Target, the endoribonuclease L-PSP from Novacetimonas: MEKLTRPNAEIHIRHLTGRNPGNGEFAPSLVAQLRLALAQGASELEQHGYSLRDVTRIIFTLSGTEGFSACFSTLNELFGQSCPATTLRLVKSGRHQEELVELDLLVTPKS

Starting design, an 87-residue minibinder: SNYIFNLKLYLRDGIPVGVLKITMKASVANSVLELTIDVLEKIGADHNVIINPEKKDGLATITVIRALEDGEEVIRSLASILKEKLN

A model of the two together, with the target as the first chain:
């Protein structure tokens, strides 16, 4: 098996959601949805040879002001000192009634 | 004051764009972010808004962007209220 080489491609994973993979239902809380969306993102990143550690920006699309602090607390817990840059997009409503958060993950490789 | 406010108001493809950038100590950035969102909610502009918080070298910036017909009005109101509350 050839030695795995690190990718150098820029990617943008869009529309990660907090659906449970087993039944497709949205998790009941913002933090639970955020954790599921990040897990989905990690799986998709793996298909491109990346991991969450390679993420340079997270774009949060939030359909309300409740829970913003929980989002940043969750990121600090998961990423610690290497937290990616963030962008908050506040919208009137999500694409689905139970959708509290939607994520985009960006990988912008440096040289 | 411990806060620097910069406003930028322009048109992009005929759409008004209001931009507020607030610079502060990194230690107060989370509380200022929460206040910013609370004020946006109170003035009815808690949607169609992009907020970019960033921390670097002990400082933080929070950039708020509203690209709608009311963008100038909203950004000016936000800046005025935050200046009063942050003293």
């Amino acid at each position: 098996m050839e030695k795995l080489t690190r990718p150098n491609a820029e990617i943008h994973i869009r529309h990660l959601t907090g659906r449970n993979p087993g039944n497709g239902e949205f998790a009941p809380s913002l933090v639970a949805q955020l954790r599921l969306a990040l897990a989905q993102g990690a799986s998709e990143l793996e298909q491109h040879g990346y991991s969450l550690r390679d993420v340079t920006r997270i774009i949060f699309t939030l359909s309300g002001t409740e829970g913003f602090s929980a989002c940043f607390s969750t990121l600090n817990e998961l990423f610690g000192q290497s937290c990616p840059a963030t962008t908050l997009r506040l919208v009137k409503s999500g694409r689905h009634q139970e959708e509290l958060v939607e994520l985009d993950l960006l990988v912008t490789p440096k040289s | 004051s411990n806060y620097i406010f910069n406003l930028k108001l322009y048109l992009r493809d005929g759409i008004p764009v209001g931009v507020l950038k607030i610079t502060m100590k990194a230690s107060v950035a989370n509380s200022v972010l929460e206040l910013t969102i609370d004020v946006l909610e109170k003035i009815g502009a808690d949607h169609n808004v992009i907020i970019n918080p960033e921390k670097k070298d002990g400082l933080a910036t929070i950039t708020v962007i509203r690209a709608l017909e009311d963008g100038e009005e909203v950004i000016r109101s936000l800046a005025s209220i935050l200046k009063e509350k942050l003293n």

The site combines an exposed strand edge with a neighbouring helical surface. The binder's third strand pairs with that edge, making backbone hydrogen bonds from Asn48 and Val49 to target Leu90, and from Ile51 to target Leu88. Its first helix lies across target Thr65, Phe68, Ser69 and Phe72. All structures and binding effects here, however plausible, are computed rather than measured.

Each variant makes replacements in the binder and is compared with the reference, the best design up to that point.

## Variant 1: H47Q and N52L

Compared with the starting design, H47Q with N52L is predicted to preserve affinity. In the binder's loop, Gln47 rests against target Val91 and Lys92 as histidine does. On the third strand, Leu52 trades a hydrogen bond to target Thr87 for packing against the same residue. Neither replacement is kept.

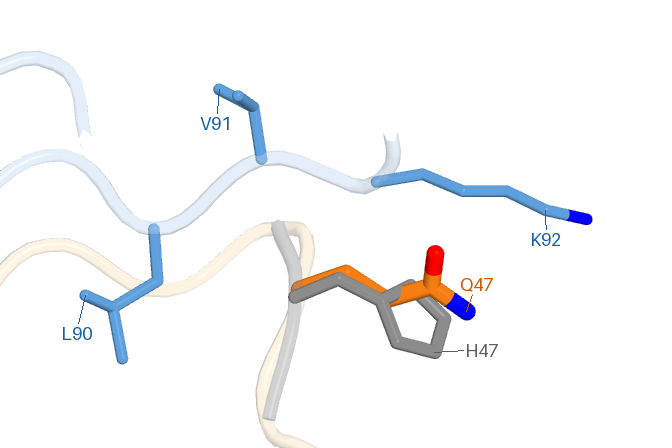
H47Q beside target Leu90, Val91 and Lys92, with the old side chain in gray, the new one in orange and target residues in blue. The close-ups each come from a single predicted structure, whose polar contacts are dashed; a bond that most other predictions lack is treated as absent in the text.

## Variant 2: H47N

The modelled effect of H47N is target engagement comparable to the reference. The smaller asparagine still reaches target Val91 and Lys92, suggesting that this contact does not need a ring. His47 stays.

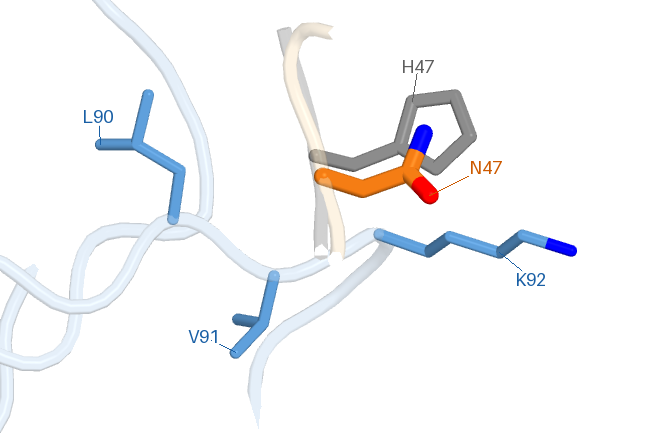
H47N with target Leu90, Val91 and Lys92.

## Variant 3: I50H

Once I50H is made, the predicted interaction weakens. Ile50, on the pairing strand, only grazes target Thr87, Leu88 and Arg89, whereas histidine lies against Arg89. Losing a branched side chain that favors strands may cost something, but the contacts alone do not explain the decline. Ile50 stays.

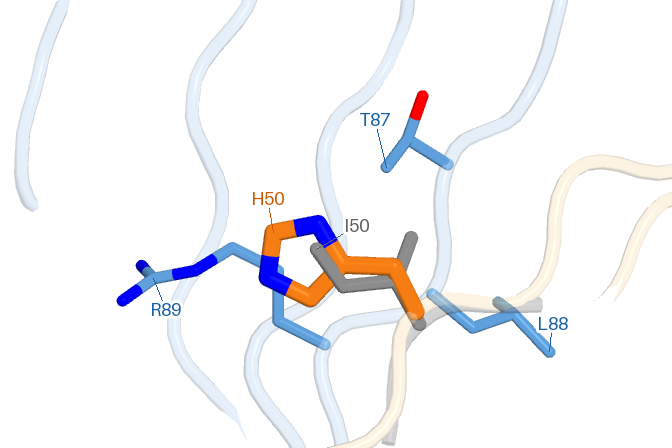
I50H with target Thr87, Leu88 and Arg89.

## Variant 4: E41K

The E41K variant is expected to bind the target far better. On the first helix, Glu41 hydrogen-bonds to target Thr65, while lysine instead forms a salt bridge with target Glu66. The charge reversal probably turns repulsion between two acidic side chains into attraction. This variant becomes the reference.

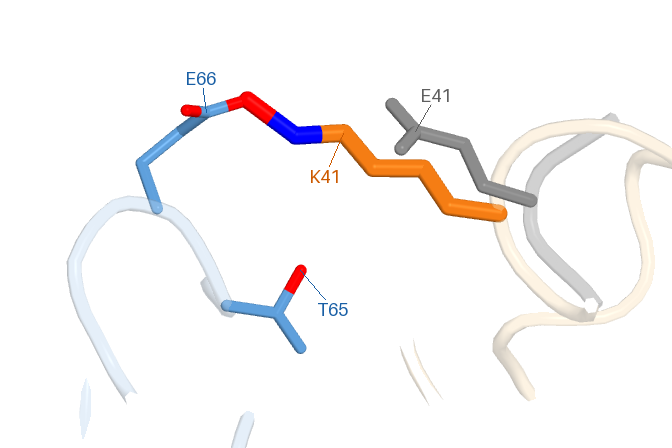
E41K with target Thr65 and Glu66.

## Variant 5: E34D and I51V

If we introduce E34D and I51V, predicted binding is much looser. Asp34 on the helix keeps the hydrogen bond and packing with target Ser69. Val51 keeps the backbone bond to target Leu88, but its packing moves from target Leu90 to Leu88. Elsewhere, binder Lys41 exchanges its salt bridge with target Glu66 for a hydrogen bond to Thr65.

Shortening both side chains may shift how the binder sits, though their effects cannot be separated. Both replacements are dropped.

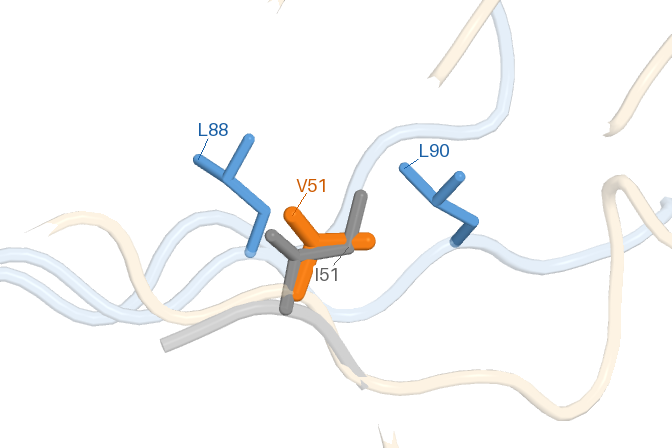
I51V with target Leu88 and Leu90.

## Variant 6: L11K and I37L

Relative to the reference, L11K with I37L is predicted to enhance affinity. Position 11, on the first strand, has no lasting target contact with either side chain. On the helix, Ile37 touches target Thr65 and Phe68, while Leu37 reaches Phe68, Leu88 and Leu90.

Leucine branches farther from the backbone, which may suit this hydrophobic patch between the target's helix and strand. That makes it the likelier contributor, although neither replacement is tested alone. Both enter the reference.

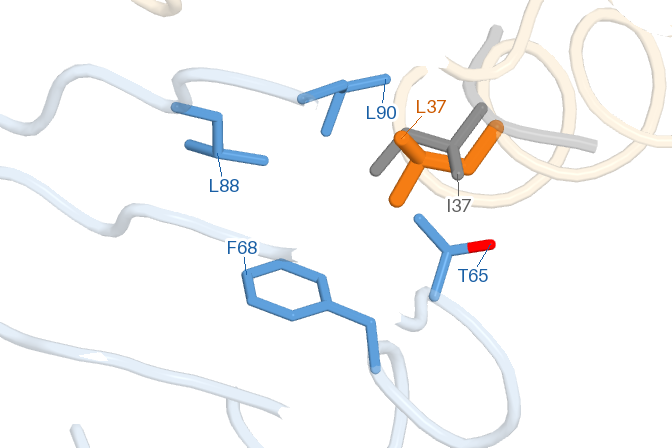
I37L with target Thr65, Phe68, Leu88 and Leu90.

## Variant 7: L37R

With L37R, computed target engagement falls far below the reference. Leu37 nestles against target Phe68, Leu88 and Leu90, but the arginine variant cannot be placed reliably, so its contacts are unknown. A reasonable inference is that this nonpolar patch cannot compensate for burying a charge. Leu37 stays.

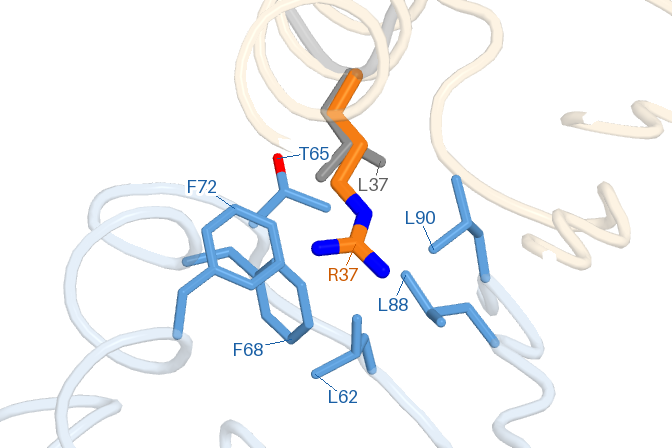
L37R laid onto the earlier design's pose, with target Leu62, Thr65, Phe68, Phe72, Leu88 and Leu90.

## Variant 8: K41N and D46M

Once K41N and D46M are made, the modelled interaction is undermined. In the current reference, Lys41 only brushes target Thr65 and Glu66, and Asn41 has no consistent contact at all. In the loop, Asp46 skims target Thr65, Leu90 and Val91, while Met46 settles against Thr65 and Leu90. Binder Leu37 also loses its contact with target Leu88.

The missing positive charge or the disturbed hydrophobic packing could be responsible. Neither replacement is kept.

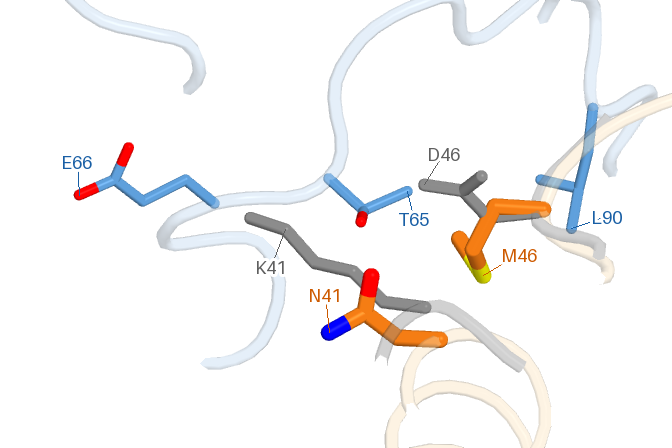
D46M and K41N with target Thr65, Glu66 and Leu90.

## Variant 9: K41Y

The K41Y variant is expected to bind less well than the reference. Tyrosine, like lysine here, makes only glancing contact with target Thr65 and Glu66. The difference may therefore be electrostatic, since lysine can attract Glu66 even without a steady salt bridge. Lys41 stays.

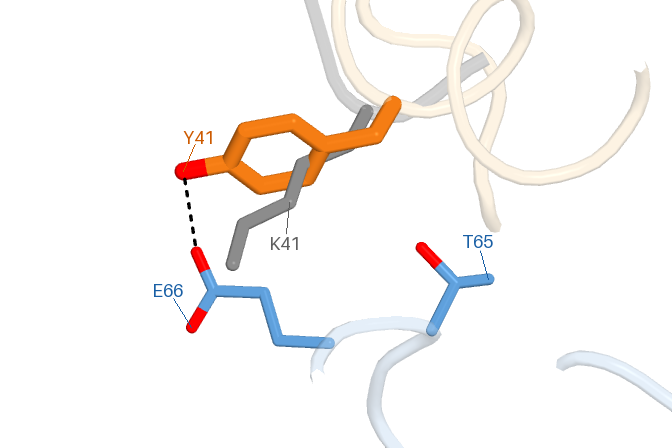
K41Y with target Thr65 and Glu66.

## Variant 10: H47S

If we introduce H47S, predicted binding holds steady. Even serine maintains the loop's contact with target Val91 and Lys92, in line with the tolerance of glutamine and asparagine here. The reference is unchanged.

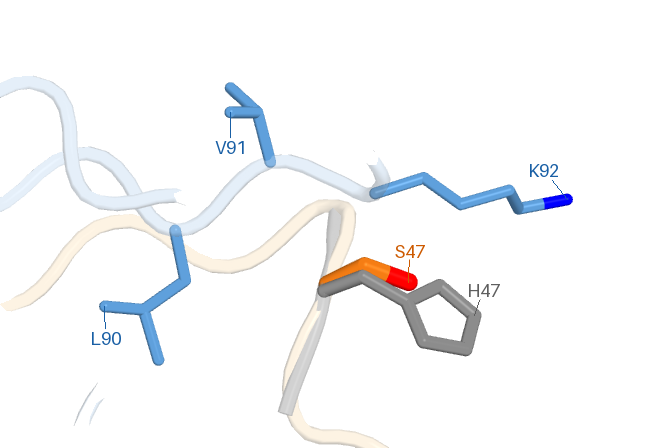
H47S with target Leu90, Val91 and Lys92.

## Variant 11: P53V

P53V, compared with the reference, is predicted to raise affinity. Pro53 sits against target Thr86 and Leu88, whereas valine makes a backbone hydrogen bond with Thr86. Binder Glu54 also gains a salt bridge with target Arg57, although binder Ile51 loses its packing against target Leu90.

Proline lacks an amide hydrogen and restricts the backbone, so valine probably lets the strand pairing extend farther. This variant becomes the reference.

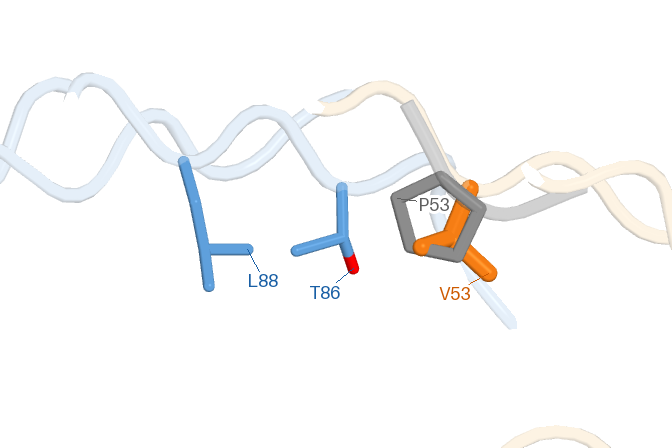
P53V with target Thr86 and Leu88.

## Variant 12: I50T and E54T

Together, I50T and E54T leave computed target engagement comparable to the reference. Thr50 remains at the fringe of target Thr87, Leu88 and Arg89, like isoleucine. Thr54 gives up the salt bridge with target Arg57 and merely grazes Ala85, which suggests that this bridge is dispensable. Neither replacement is carried forward.

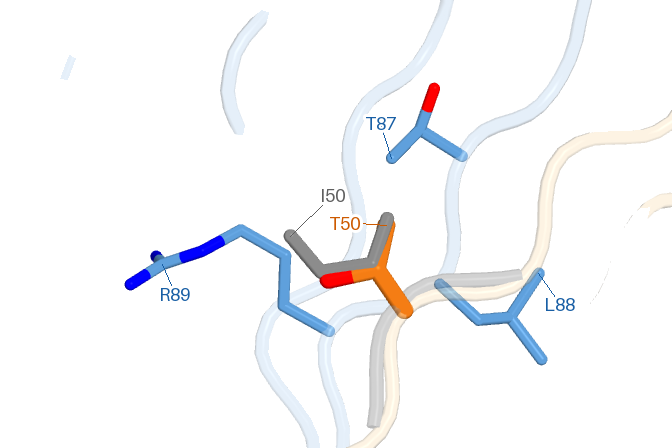
I50T with target Thr87, Leu88 and Arg89.

## Variant 13: H47Q and I50L

With H47Q and I50L in place, the predicted interaction is preserved. Gln47 again keeps the contact with target Val91 and Lys92. Leu50 lies more fully against target Thr87 and Arg89 than isoleucine does, with no evident benefit, perhaps because these polar partners offer little hydrophobic surface. The reference stands.

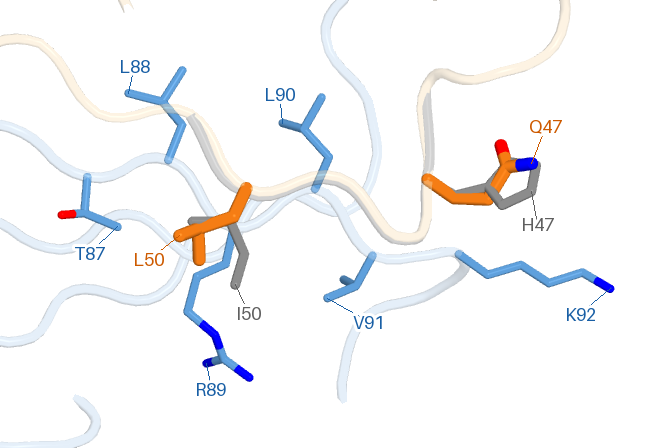
H47Q and I50L with target Thr87, Leu88, Arg89, Leu90, Val91 and Lys92.

## Variant 14: D46S

The D46S variant is expected to bind about as well as the reference. Aspartate lightly touches target Thr65, Leu90 and Val91, and serine just the latter two. The negative charge at this loop position seems to matter little. Asp46 stays.

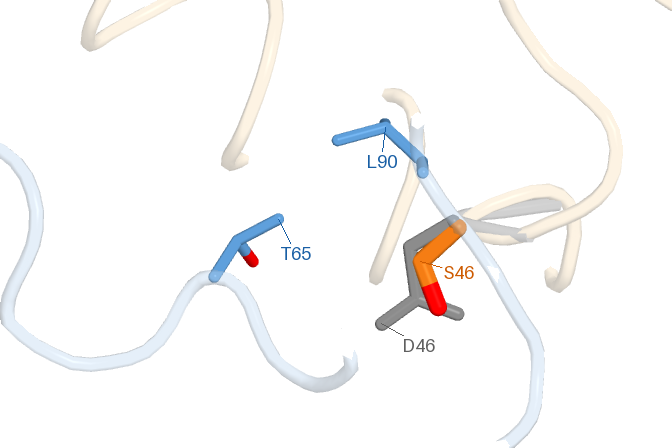
D46S with target Thr65 and Leu90.

## Variant 15: V49L

If we introduce V49L, modelled binding is about the same. The backbone hydrogen bond to target Leu90 survives, although binder positions 49 and 37 both stop packing against that residue. The strand pairing may matter more here than the exact side-chain fit. Val49 stays.

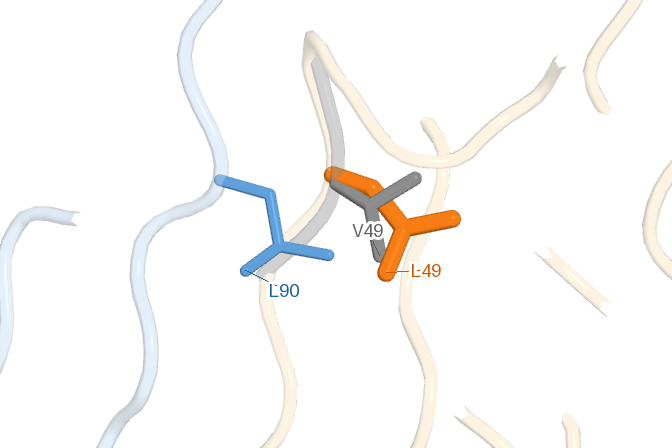
V49L with target Leu90.

## Variant 16: E34L and N52E

Against the reference, E34L with N52E is predicted to maintain affinity. Leu34 loses the hydrogen bond to target Ser69 but spreads across Phe68, Ser69 and Phe72. Glu52 keeps the hydrogen bond to target Thr87, packs against it and adds a salt bridge with Arg57. Gains and losses may cancel, or each may be small. Neither replacement is kept.

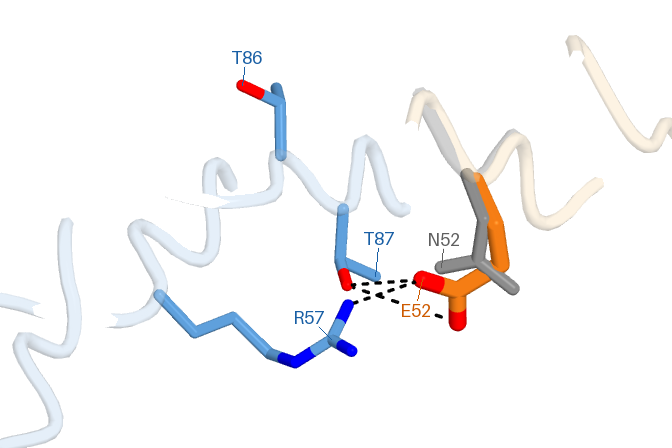
N52E with target Arg57, Thr86 and Thr87.

## The resulting design

The best design overall is variant 11: SNYIFNLKLYKRDGIPVGVLKITMKASVANSVLELTLDVLKKIGADHNVIINVEKKDGLATITVIRALEDGEEVIRSLASILKEKLN

It carries L11K, I37L, E41K and P53V, and is predicted to bind far better than the start. Its interface is modelled with confidence and includes the salt bridge from binder Lys41 to target Glu66.

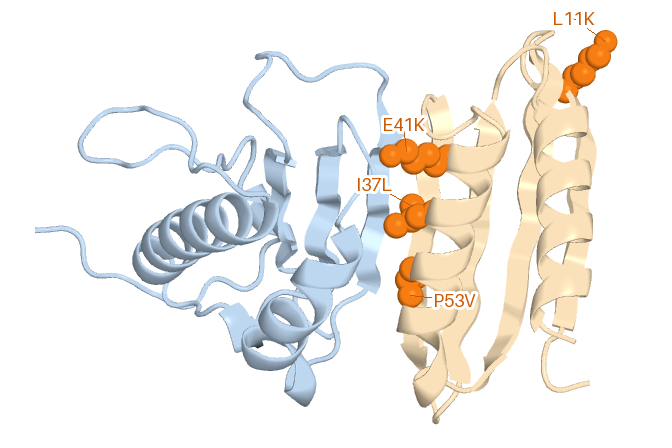
The whole final complex, with the target in pale blue, the binder in pale orange and the side chains that differ from the start as orange spheres.

## What this target wants

The predictions favor a binder strand that pairs along target Thr86, Leu88 and Leu90 through the backbone of positions 48, 49, 51 and 53. Position 53 does better with a strand-forming residue such as valine than with proline.

On the binder's helix, they favor leucine at 37, against target Phe68, Leu88 and Leu90, and a positive side chain at 41, near target Glu66. Binder Asn30 and Leu33 cover target Phe72, while Glu34 hydrogen-bonds to target Ser69. Binder position 47 accepts several polar side chains, and extra contacts from 50 and 52 bring no predicted gain in the variants tried.

The predictions argue against arginine at 37, glutamate or tyrosine at 41, and histidine at 50. They also disfavor E34D with I51V and K41N with D46M, each tested only as a pair.